A phenylalanine on one strand of the target stands in the middle of this binding site, with a second phenylalanine on a nearby loop. The target is an IPT/TIG domain-containing protein from an unclassified Okeania, possibly a single domain of it, and the binder is a nanobody. Every structure and every change in binding here comes from computation, with nothing measured at the bench.

Target sequence: MMIKYQNKCILSVKKADNLMNVYLNADSGEANGTLFGYSTNGLGAAPPNATVDLVPALQGVGGSGKLSIIGANFSGGGSMEVEIVTDGTSHQVVNENLGVFTSKMWSVDIQKN

Starting nanobody: QVKLEESGGGLVQAGGSLRLSCAASGRTSDFEAEGWFRQTPGKERELVAAIFRIGGATHYADSVKGRFTISRDNAKSTVYLQMNSLKPEDTAVYYCAASGLNSEPKYWGPGTQVTVSS

Predicted complex (target, then binder):
């Protein structure tokens, strides 16, 4: 999936049951550290509707990069829902339930216009 | 060729302790989840404890919280289950399990019997 942005690029994590990490790689593959991390550790539900402004991290890698979203479910429903909001457009990039003892990575290419 | 092999099972009295080990070989650097399941005859296999590399997060079934501890030694490619305050209800075949990212097939060991006598 490719997403283009001009001025606004916001990560919106709506569901992350039980665990989710998000990080950004430069086109050279160098990671820009963890941008979002959440784990229930057996407590509570999905995180409160969390948002992260991606523009500072994107500027750090030259304006474009690959966003890696890793989710994991120990047990239960495993609902994962993530959107990326750009300049007036919302992009659903994750919407699925993971099985028990399952993890998945979703990759999103993000380019500056 | 991933292989998992459990050890440390056996017979123990109620209140006692056992430590299970799961040695992994093959392409283990791709694992994202490792854990322990158990099964008694006539019942479905149930998750006992899991550890994920992402965030170092651990999870336990309610029935074992406070009594069991999962840990991992990355240098040895080994996952441990420390089982304390054992009860007859913990009697089961214990299976080591591992999986990679992107819903890759789960890997299972052959299982080790744990029997807790009263």
């Amino acid at each position: 999936m490719m997403i283009k942005y001009q001025n606004k690029c916001i990560l919106s994590v709506k569901k992350a049951d039980n665990l989710m990490n998000v990080y950004l790689n430069a086109d050279s593959g160098e990671a820009n550290g963890t941008l979002f991390g959440y784990s229930t550790n057996g407590l509570g539900a999905a995180p409160p509707n969390a948002t992260v402004d991606l523009v500072p991290a994107l500027q750090g890698v030259g304006g474009s990069g690959k966003l890696s979203i890793i989710g994991a479910n120990f047990s239960g429903g495993g609902s994962m829902e993530v959107e990326i909001v750009t300049d007036g457009t919302s992009h659903q990039v994750v919407n699925e339930n993971l099985g028990v003892f399952t993890s998945k990575m979703w990759s999103v290419d993000i380019q500056k216009n | 060729q991933v292989k998992l092999e459990e050890s440390g099972g056996g017979l123990v009295q109620a209140g006692g302790s056992l430590r299970l080990s799961c040695a992994a070989s093959g392409r283990t650097s791709d694992f994202e989840a490792e854990g322990w399941f158990r099964q008694t005859p006539g019942k479905e296999r149930e998750l006992v404890a899991a550890i994920f590399r992402i965030g170092g997060a651990t999870h336990y079934a309610d029935s074992v919280k406070g009594r069991f501890t999962i840990s991992r030694d990355n240098a040895k490619s080994t996952v441990y289950l420390q089982m304390n305050s054992l009860k007859p209800e913990d009697t089961a075949v214990y299976y080591c399990a591992a999986s990679g990212l992107n819903s890759e097939p789960k890997y299972w060991g052959p299982g080790t019997q744990v029997t807790v006598s009263s």

Residues are numbered sequentially along each chain, without an antibody numbering scheme. At the start, the binder's A33, F37, A50, F52, A97 and S99 surround the target's F101, while L47, A50, F52 and H59 meet the target's F74. CDR3 follows the target strand from F101 to M105. Each trial mutates the template, meaning the best design so far.

## Trial 1: position 52

How does F52->L affect recognition of the target? Predicted recognition looks essentially the same, so the template stays. In CDR2, the phenylalanine reaches the target's A72, F74, F101 and S103. Leucine keeps only A72 and adds L19, but new contacts elsewhere, including a hydrogen bond from binder K106 to target T102, may compensate.

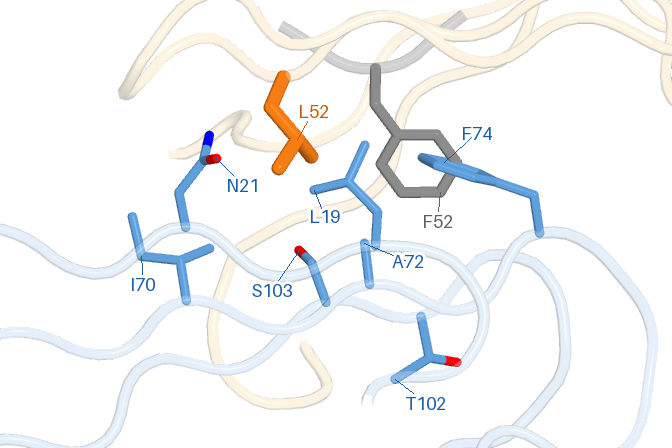
F52->L near the target's L19, A72 and F74, with the old side chain gray, the new one orange and target residues blue. In every panel, a dashed line is a polar contact in that particular model; only those that persist from model to model count as bonds in the text.

## Trial 2: position 33

True or false: A33->M strengthens binding. True, predicted binding improves, and this becomes the template. The CDR1 alanine touches only the target's F101, whereas methionine also reaches F74, T102 and S103. Its long, flexible, nonpolar side chain probably fills spare room between the two rings.

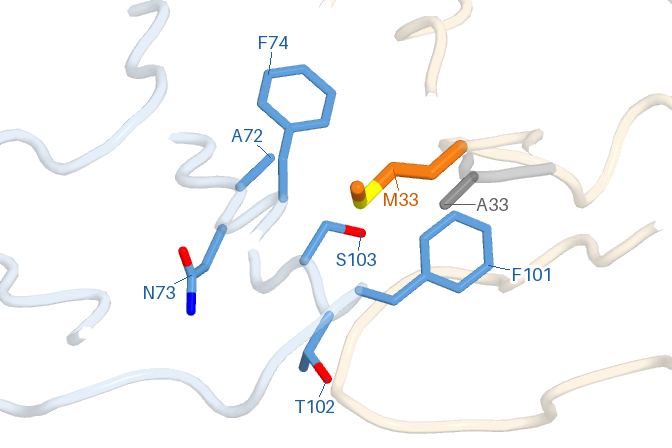
A33->M beside the target's F74, F101, T102 and S103.

## Trial 3: position 99

Does S99->Y weaken or strengthen binding? It greatly weakens predicted binding and is dropped. The CDR3 serine rests against the target's F101 and hydrogen-bonds to its backbone. Tyrosine loses both interactions and meets F74 in a shifted pose, where binder M33 and A50 also leave F101. The ring seems too large for this spot.

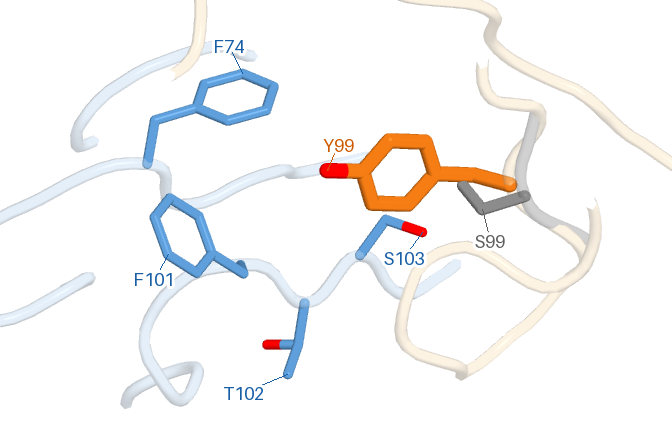
S99->Y near the target's F74 and F101, with the old binder laid onto the new pose.

## Trial 4: position 34

What does E34->D do to recognition? Predicted recognition holds steady, leaving the template unchanged. Either acidic residue at this CDR1 position only grazes the target's F101, so shortening the side chain has little to disturb.

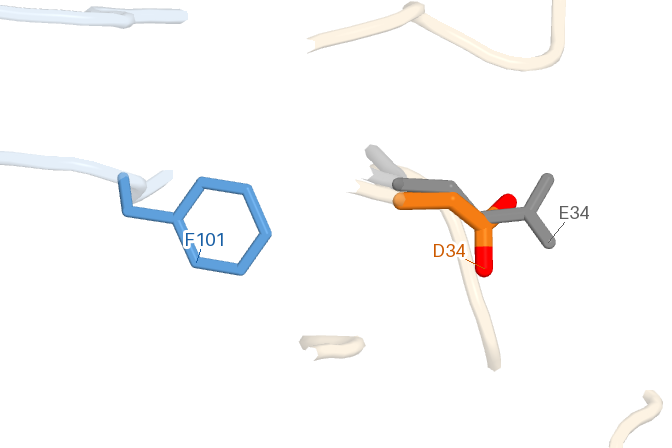
E34->D near the target's F101.

## Trial 5: position 59

True or false: H59->Y tightens binding. False; predicted binding is essentially unchanged, and histidine stays. In CDR2, it lies against the target's F74 and hydrogen-bonds to S75. Tyrosine contacts both and adds G42, but gives up the hydrogen bond, apparently an even trade.

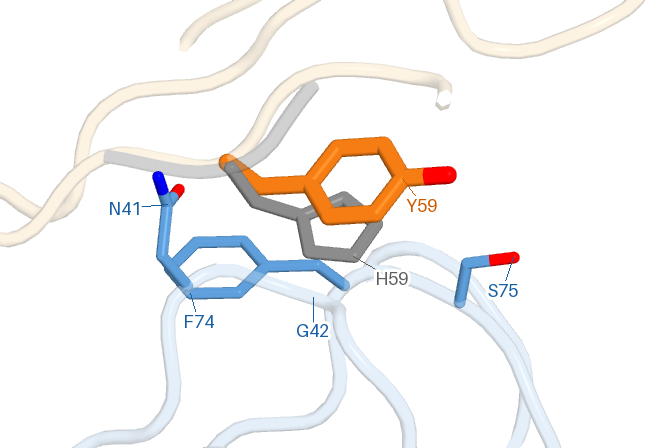
H59->Y beside the target's G42, F74 and S75.

## Trial 6: positions 58, 97 and 99

Does T58->H + A97->M + S99->L weaken or strengthen binding? Predicted binding weakens sharply, and the set is discarded. The small CDR3 residues A97 and S99 both touch the target's F101, but their replacements meet F74 and S103 instead. In the shifted pose, CDR2's H58 makes a backbone hydrogen bond to target S39. Crowding around F101 is plausible, as with tyrosine at 99, though no single mutation can be blamed.

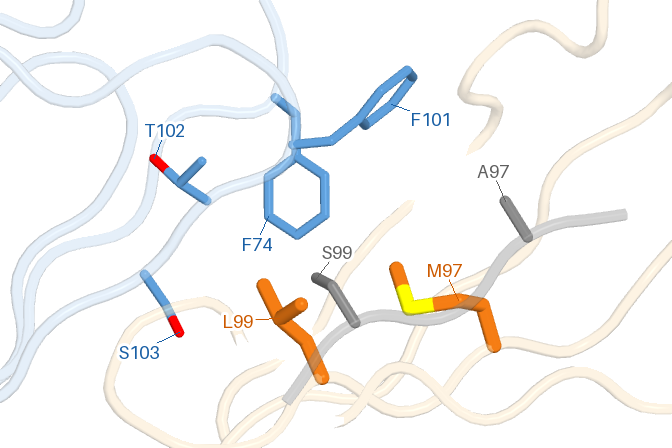
S99->L and A97->M near the target's F74, F101 and S103.

## Trial 7: positions 54, 98 and 100

How does recognition respond to I54->A + A98->N + G100->Q? It looks much the same in the prediction, so none is kept. Binder positions 54 and 98 only brush the target's N21 and F101, respectively, before and after. Glutamine at 100 loses the glycine's backbone hydrogen bond to target S103, with no evident net cost.

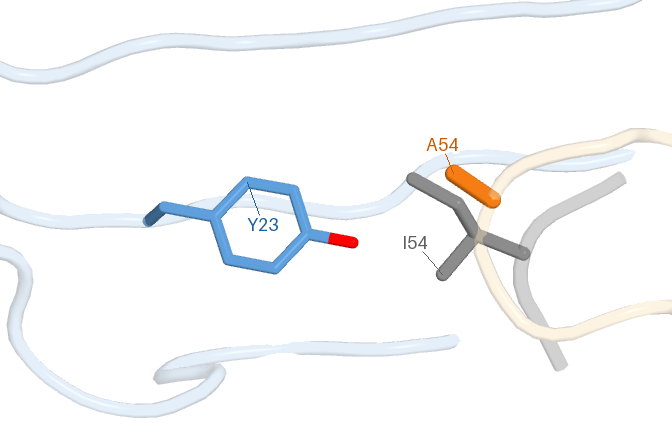
I54->A near the target's Y23.

## Trial 8: positions 34, 55 and 105

True or false: E34->D + G55->T + P105->G strengthens binding. True, predicted binding improves, and all three enter the template. T55 in CDR2 now skims the target's L19 and N21, while position 105 in CDR3 makes no lasting contact either way. Binder F52 gains target S103 and I54 gains I70, although M33 loses T102. Since E34->D alone was neutral, the other two or the combination may help the loops settle.

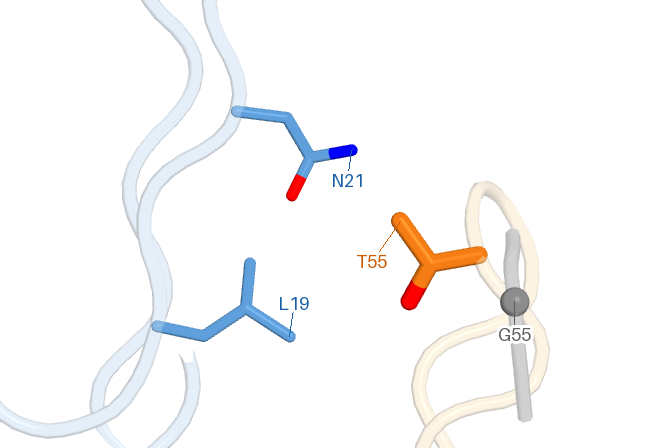
G55->T near the target's L19 and N21.

## Trial 9: position 100

Does G100->F weaken or strengthen binding? Neither; predicted binding is steady, and glycine remains. Both residues make only glancing contact with the target's S103, so the added ring in CDR3 seems to find no surface to cover.

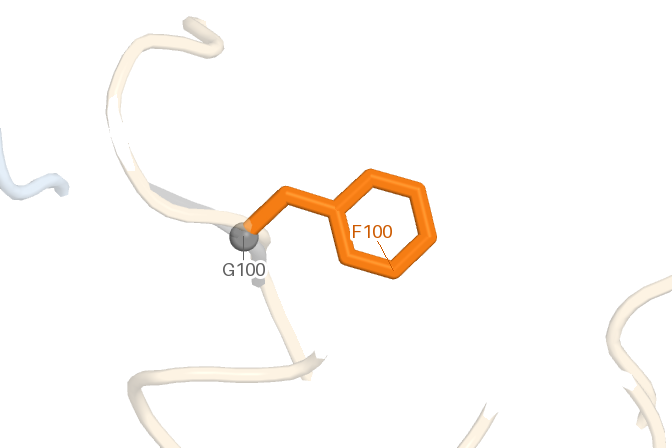
G100->F, with no target residue close enough to be drawn.

## Trial 10: positions 34, 52 and 100

What is the effect of D34->P + F52->L + G100->D? Predicted recognition suffers badly, and the template stands. Binder F52 sits against the target's L19, I70, A72, F74 and S103, whereas leucine loses F74 and scarcely reaches the rest. Positions 34 and 100 stay marginal. Leucine was tolerated in the starting design, so proline's backbone constraint, the new charge at 100 or the changed template may contribute.

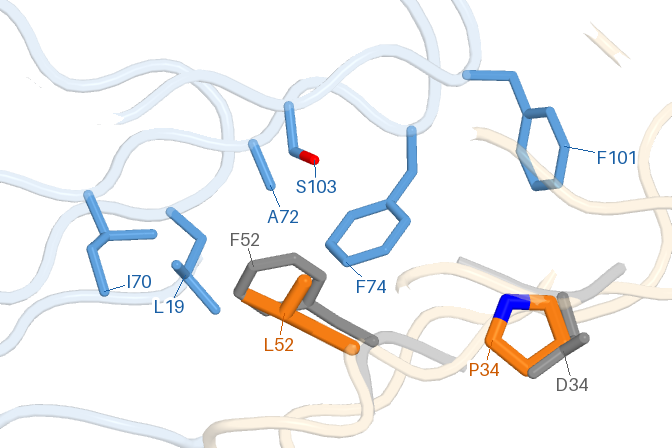
F52->L and D34->P near the target's L19, I70, A72, F74 and F101.

## Trial 11: position 104

True or false: E104->P improves binding. False; predicted binding hardly moves, and the mutation is not kept. This CDR3 glutamate brushes the target's G99 and T102, and proline brushes only T102. Neither charge nor backbone freedom seems important here.

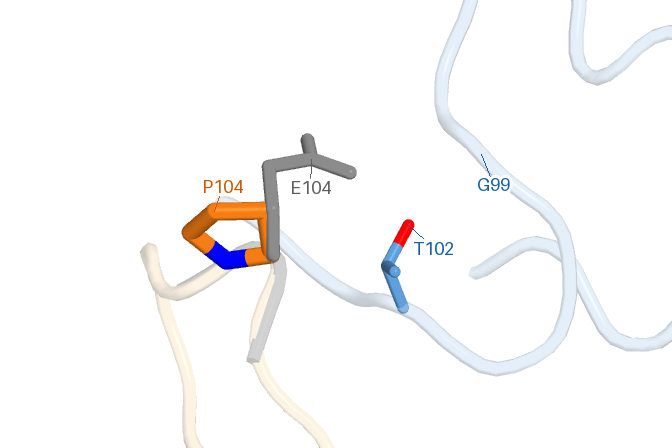
E104->P near the target's G99 and T102.

## Trial 12: positions 35, 54 and 106

Does G35->E + I54->G + K106->Q weaken or strengthen binding? Predicted binding is far weaker, and the set is dropped. In the template, binder G35 lies close to the target's F101, I54 touches I70, and K106 contacts F101 while hydrogen-bonding to the backbone of V100. The variant has no reliably modelled position on the target, so its contacts cannot be read. A charge beside F101 is one possible cause.

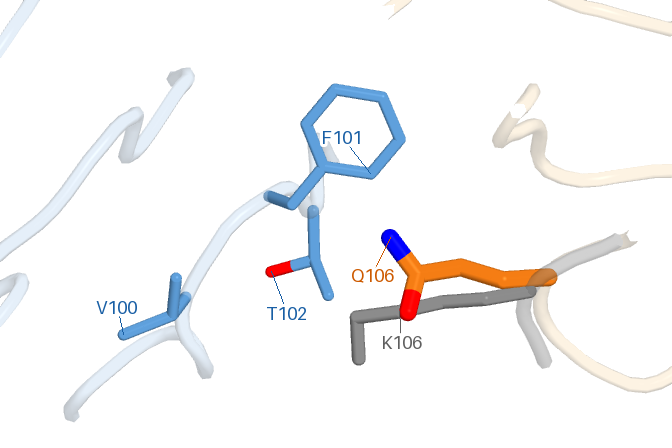
K106->Q near the target's V100, F101 and T102, with the variant laid onto the earlier design's pose.

## Trial 13: position 106

How does K106->E affect recognition? Predicted recognition suffers, so lysine stays. Glutamate keeps neither the hydrogen bond to the target's V100 backbone nor the contact with F101, and binder L47 also loses F101. Lysine can donate to a backbone carbonyl and lay its carbon chain against a ring, which probably suits this spot better than a shorter acid.

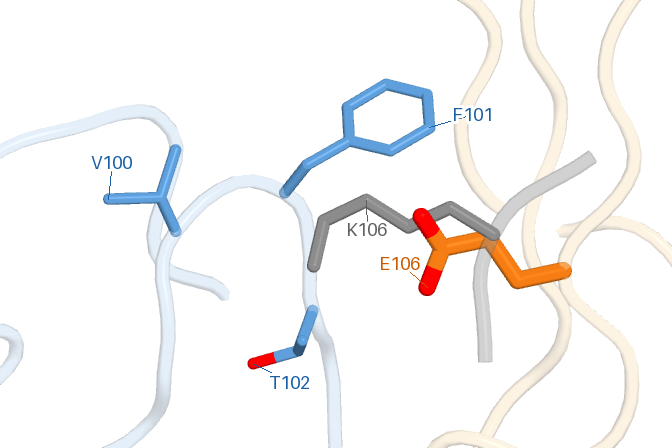
K106->E beside the target's V100, F101 and T102.

## Trial 14: positions 35, 58 and 101

True or false: G35->R + T58->L + L101->F strengthens binding. False; predicted binding drops steeply, and none is carried forward. In the template, binder L101 covers the target's S103, K104 and M105, while T58 only grazes N41. No trustworthy pose emerges for the variant. It again replaces the glycine near target F101, but the three effects cannot be separated.

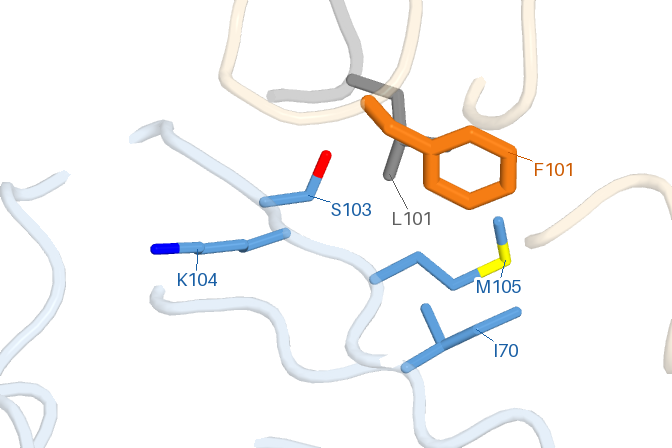
The binder's L101->F near the target's I70, S103, K104 and M105.

## Trial 15: position 29

Does S29->L weaken or strengthen binding? Neither, in the prediction, and the template is unchanged. This CDR1 position has no lasting contact with the target as serine or leucine, so the extra nonpolar surface apparently goes unused.

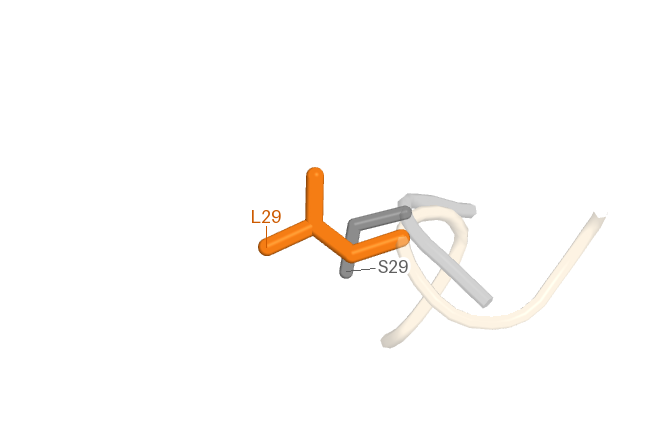
S29->L, with no target residue near enough to be drawn.

## Trial 16: position 35

What does G35->W do to recognition? Predicted recognition suffers greatly, and glycine is retained. Where glycine hardly meets the target's F101, tryptophan contacts both F101 and F74. However, binder M33 and A50 lose F101, and F52 loses F74. Glycine probably leaves the room that the target's ring needs, which also fits the losses in the sets containing glutamate or arginine here.

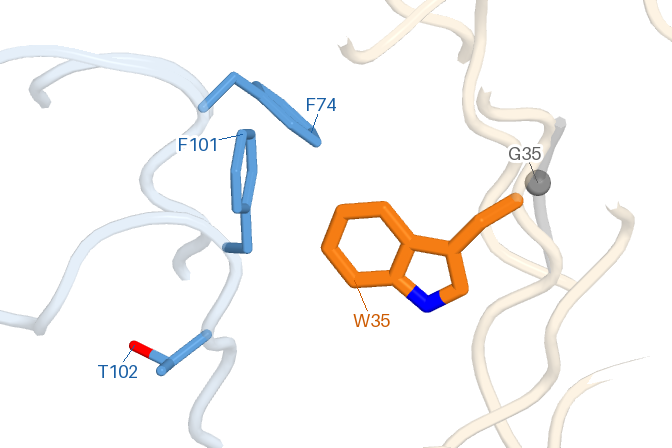
G35->W beside the target's F74 and F101, with the old binder laid onto the new pose.

## Trial 17: position 102

True or false: N102->Q tightens binding. False; predicted binding gets weaker, and asparagine stays. Both CDR3 residues pair backbone to backbone with the target's S103, touch K104 and hydrogen-bond to the backbone of M105. Elsewhere, binder L47 loses target F101 and F52 loses S103, so the longer side chain may keep its bonds by nudging the binder out of place.

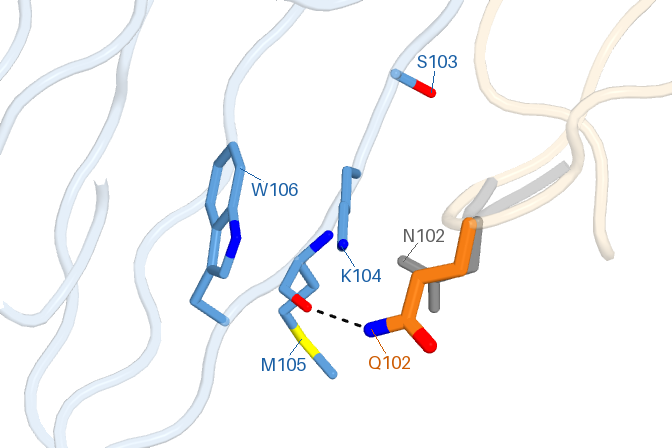
N102->Q along the target's S103, K104 and M105.

## Trial 18: position 32

Does E32->A weaken or strengthen binding? It strengthens predicted binding and joins the template. Both CDR1 residues only skim the target's S103, so the contacts do not explain the gain. Removing a charge with no evident partner may help.

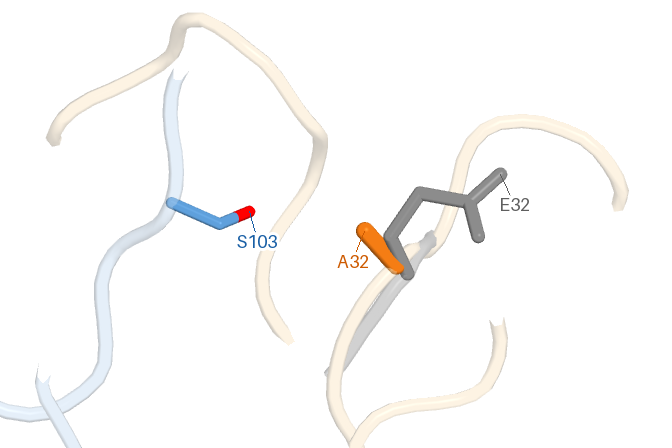
E32->A near the target's S103.

## Trial 19: position 102

How does N102->S affect recognition? Predicted recognition falls sharply, and the mutation is dropped. Serine loses all of asparagine's contacts with the target's S103, K104 and M105, including the backbone pairing. New hydrogen bonds from binder G100 to target S103 and from K106 to T102 do not make up for them. With glutamine apparently too long and serine too short, asparagine seems to have the reach this strand needs.

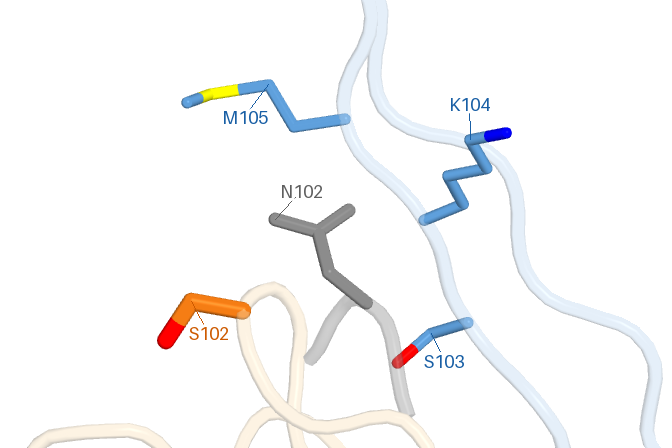
N102->S along the target's S103, K104 and M105.

## The resulting design

The best design is the template from trial 18, carrying E32->A + A33->M + E34->D + G55->T + P105->G. Its predicted binding is far better than the starting nanobody's, and its interface is modelled with confidence.

Final nanobody: QVKLEESGGGLVQAGGSLRLSCAASGRTSDFAMDGWFRQTPGKERELVAAIFRITGATHYADSVKGRFTISRDNAKSTVYLQMNSLKPEDTAVYYCAASGLNSEGKYWGPGTQVTVSS

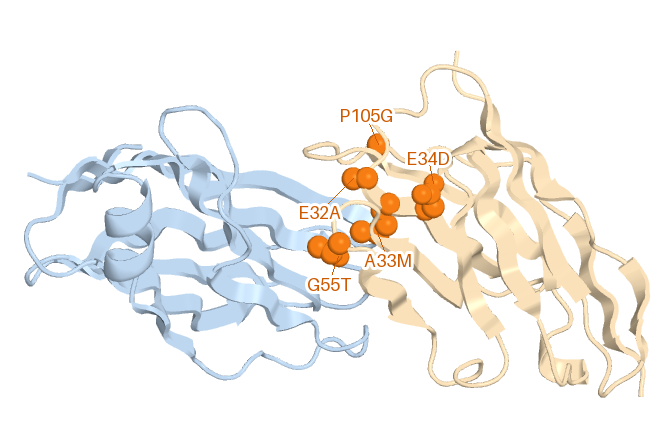
The whole final complex, with the target pale blue, the binder pale orange and the side chains that differ from the start as orange spheres.

## What this target wants

The predictions favor a fitted, largely nonpolar pocket for the target's F101 and F74. Binder M33, L47 and A50 touch both rings, with methionine preferred over alanine at 33. F37 and A97 add to the pocket around F101, while glycine at 35 and serine at 99 appear to leave it room. F52 covers the neighbouring patch of target L19, I70 and A72, and either histidine or tyrosine serves at 59.

Along the target's V100 to M105, the predictions favor side chains that hydrogen-bond to the backbone: serine at binder position 99, asparagine at 102 and lysine at 106, with L101 lying alongside. At the rim, alanine is preferred over glutamate at 32, while the single mutations tried at 29, 100 and 104 make little difference.

The changes to avoid, by these predictions, are bulk at binder positions 35 and 99, a longer or shorter side chain at 102, and an acid at 106.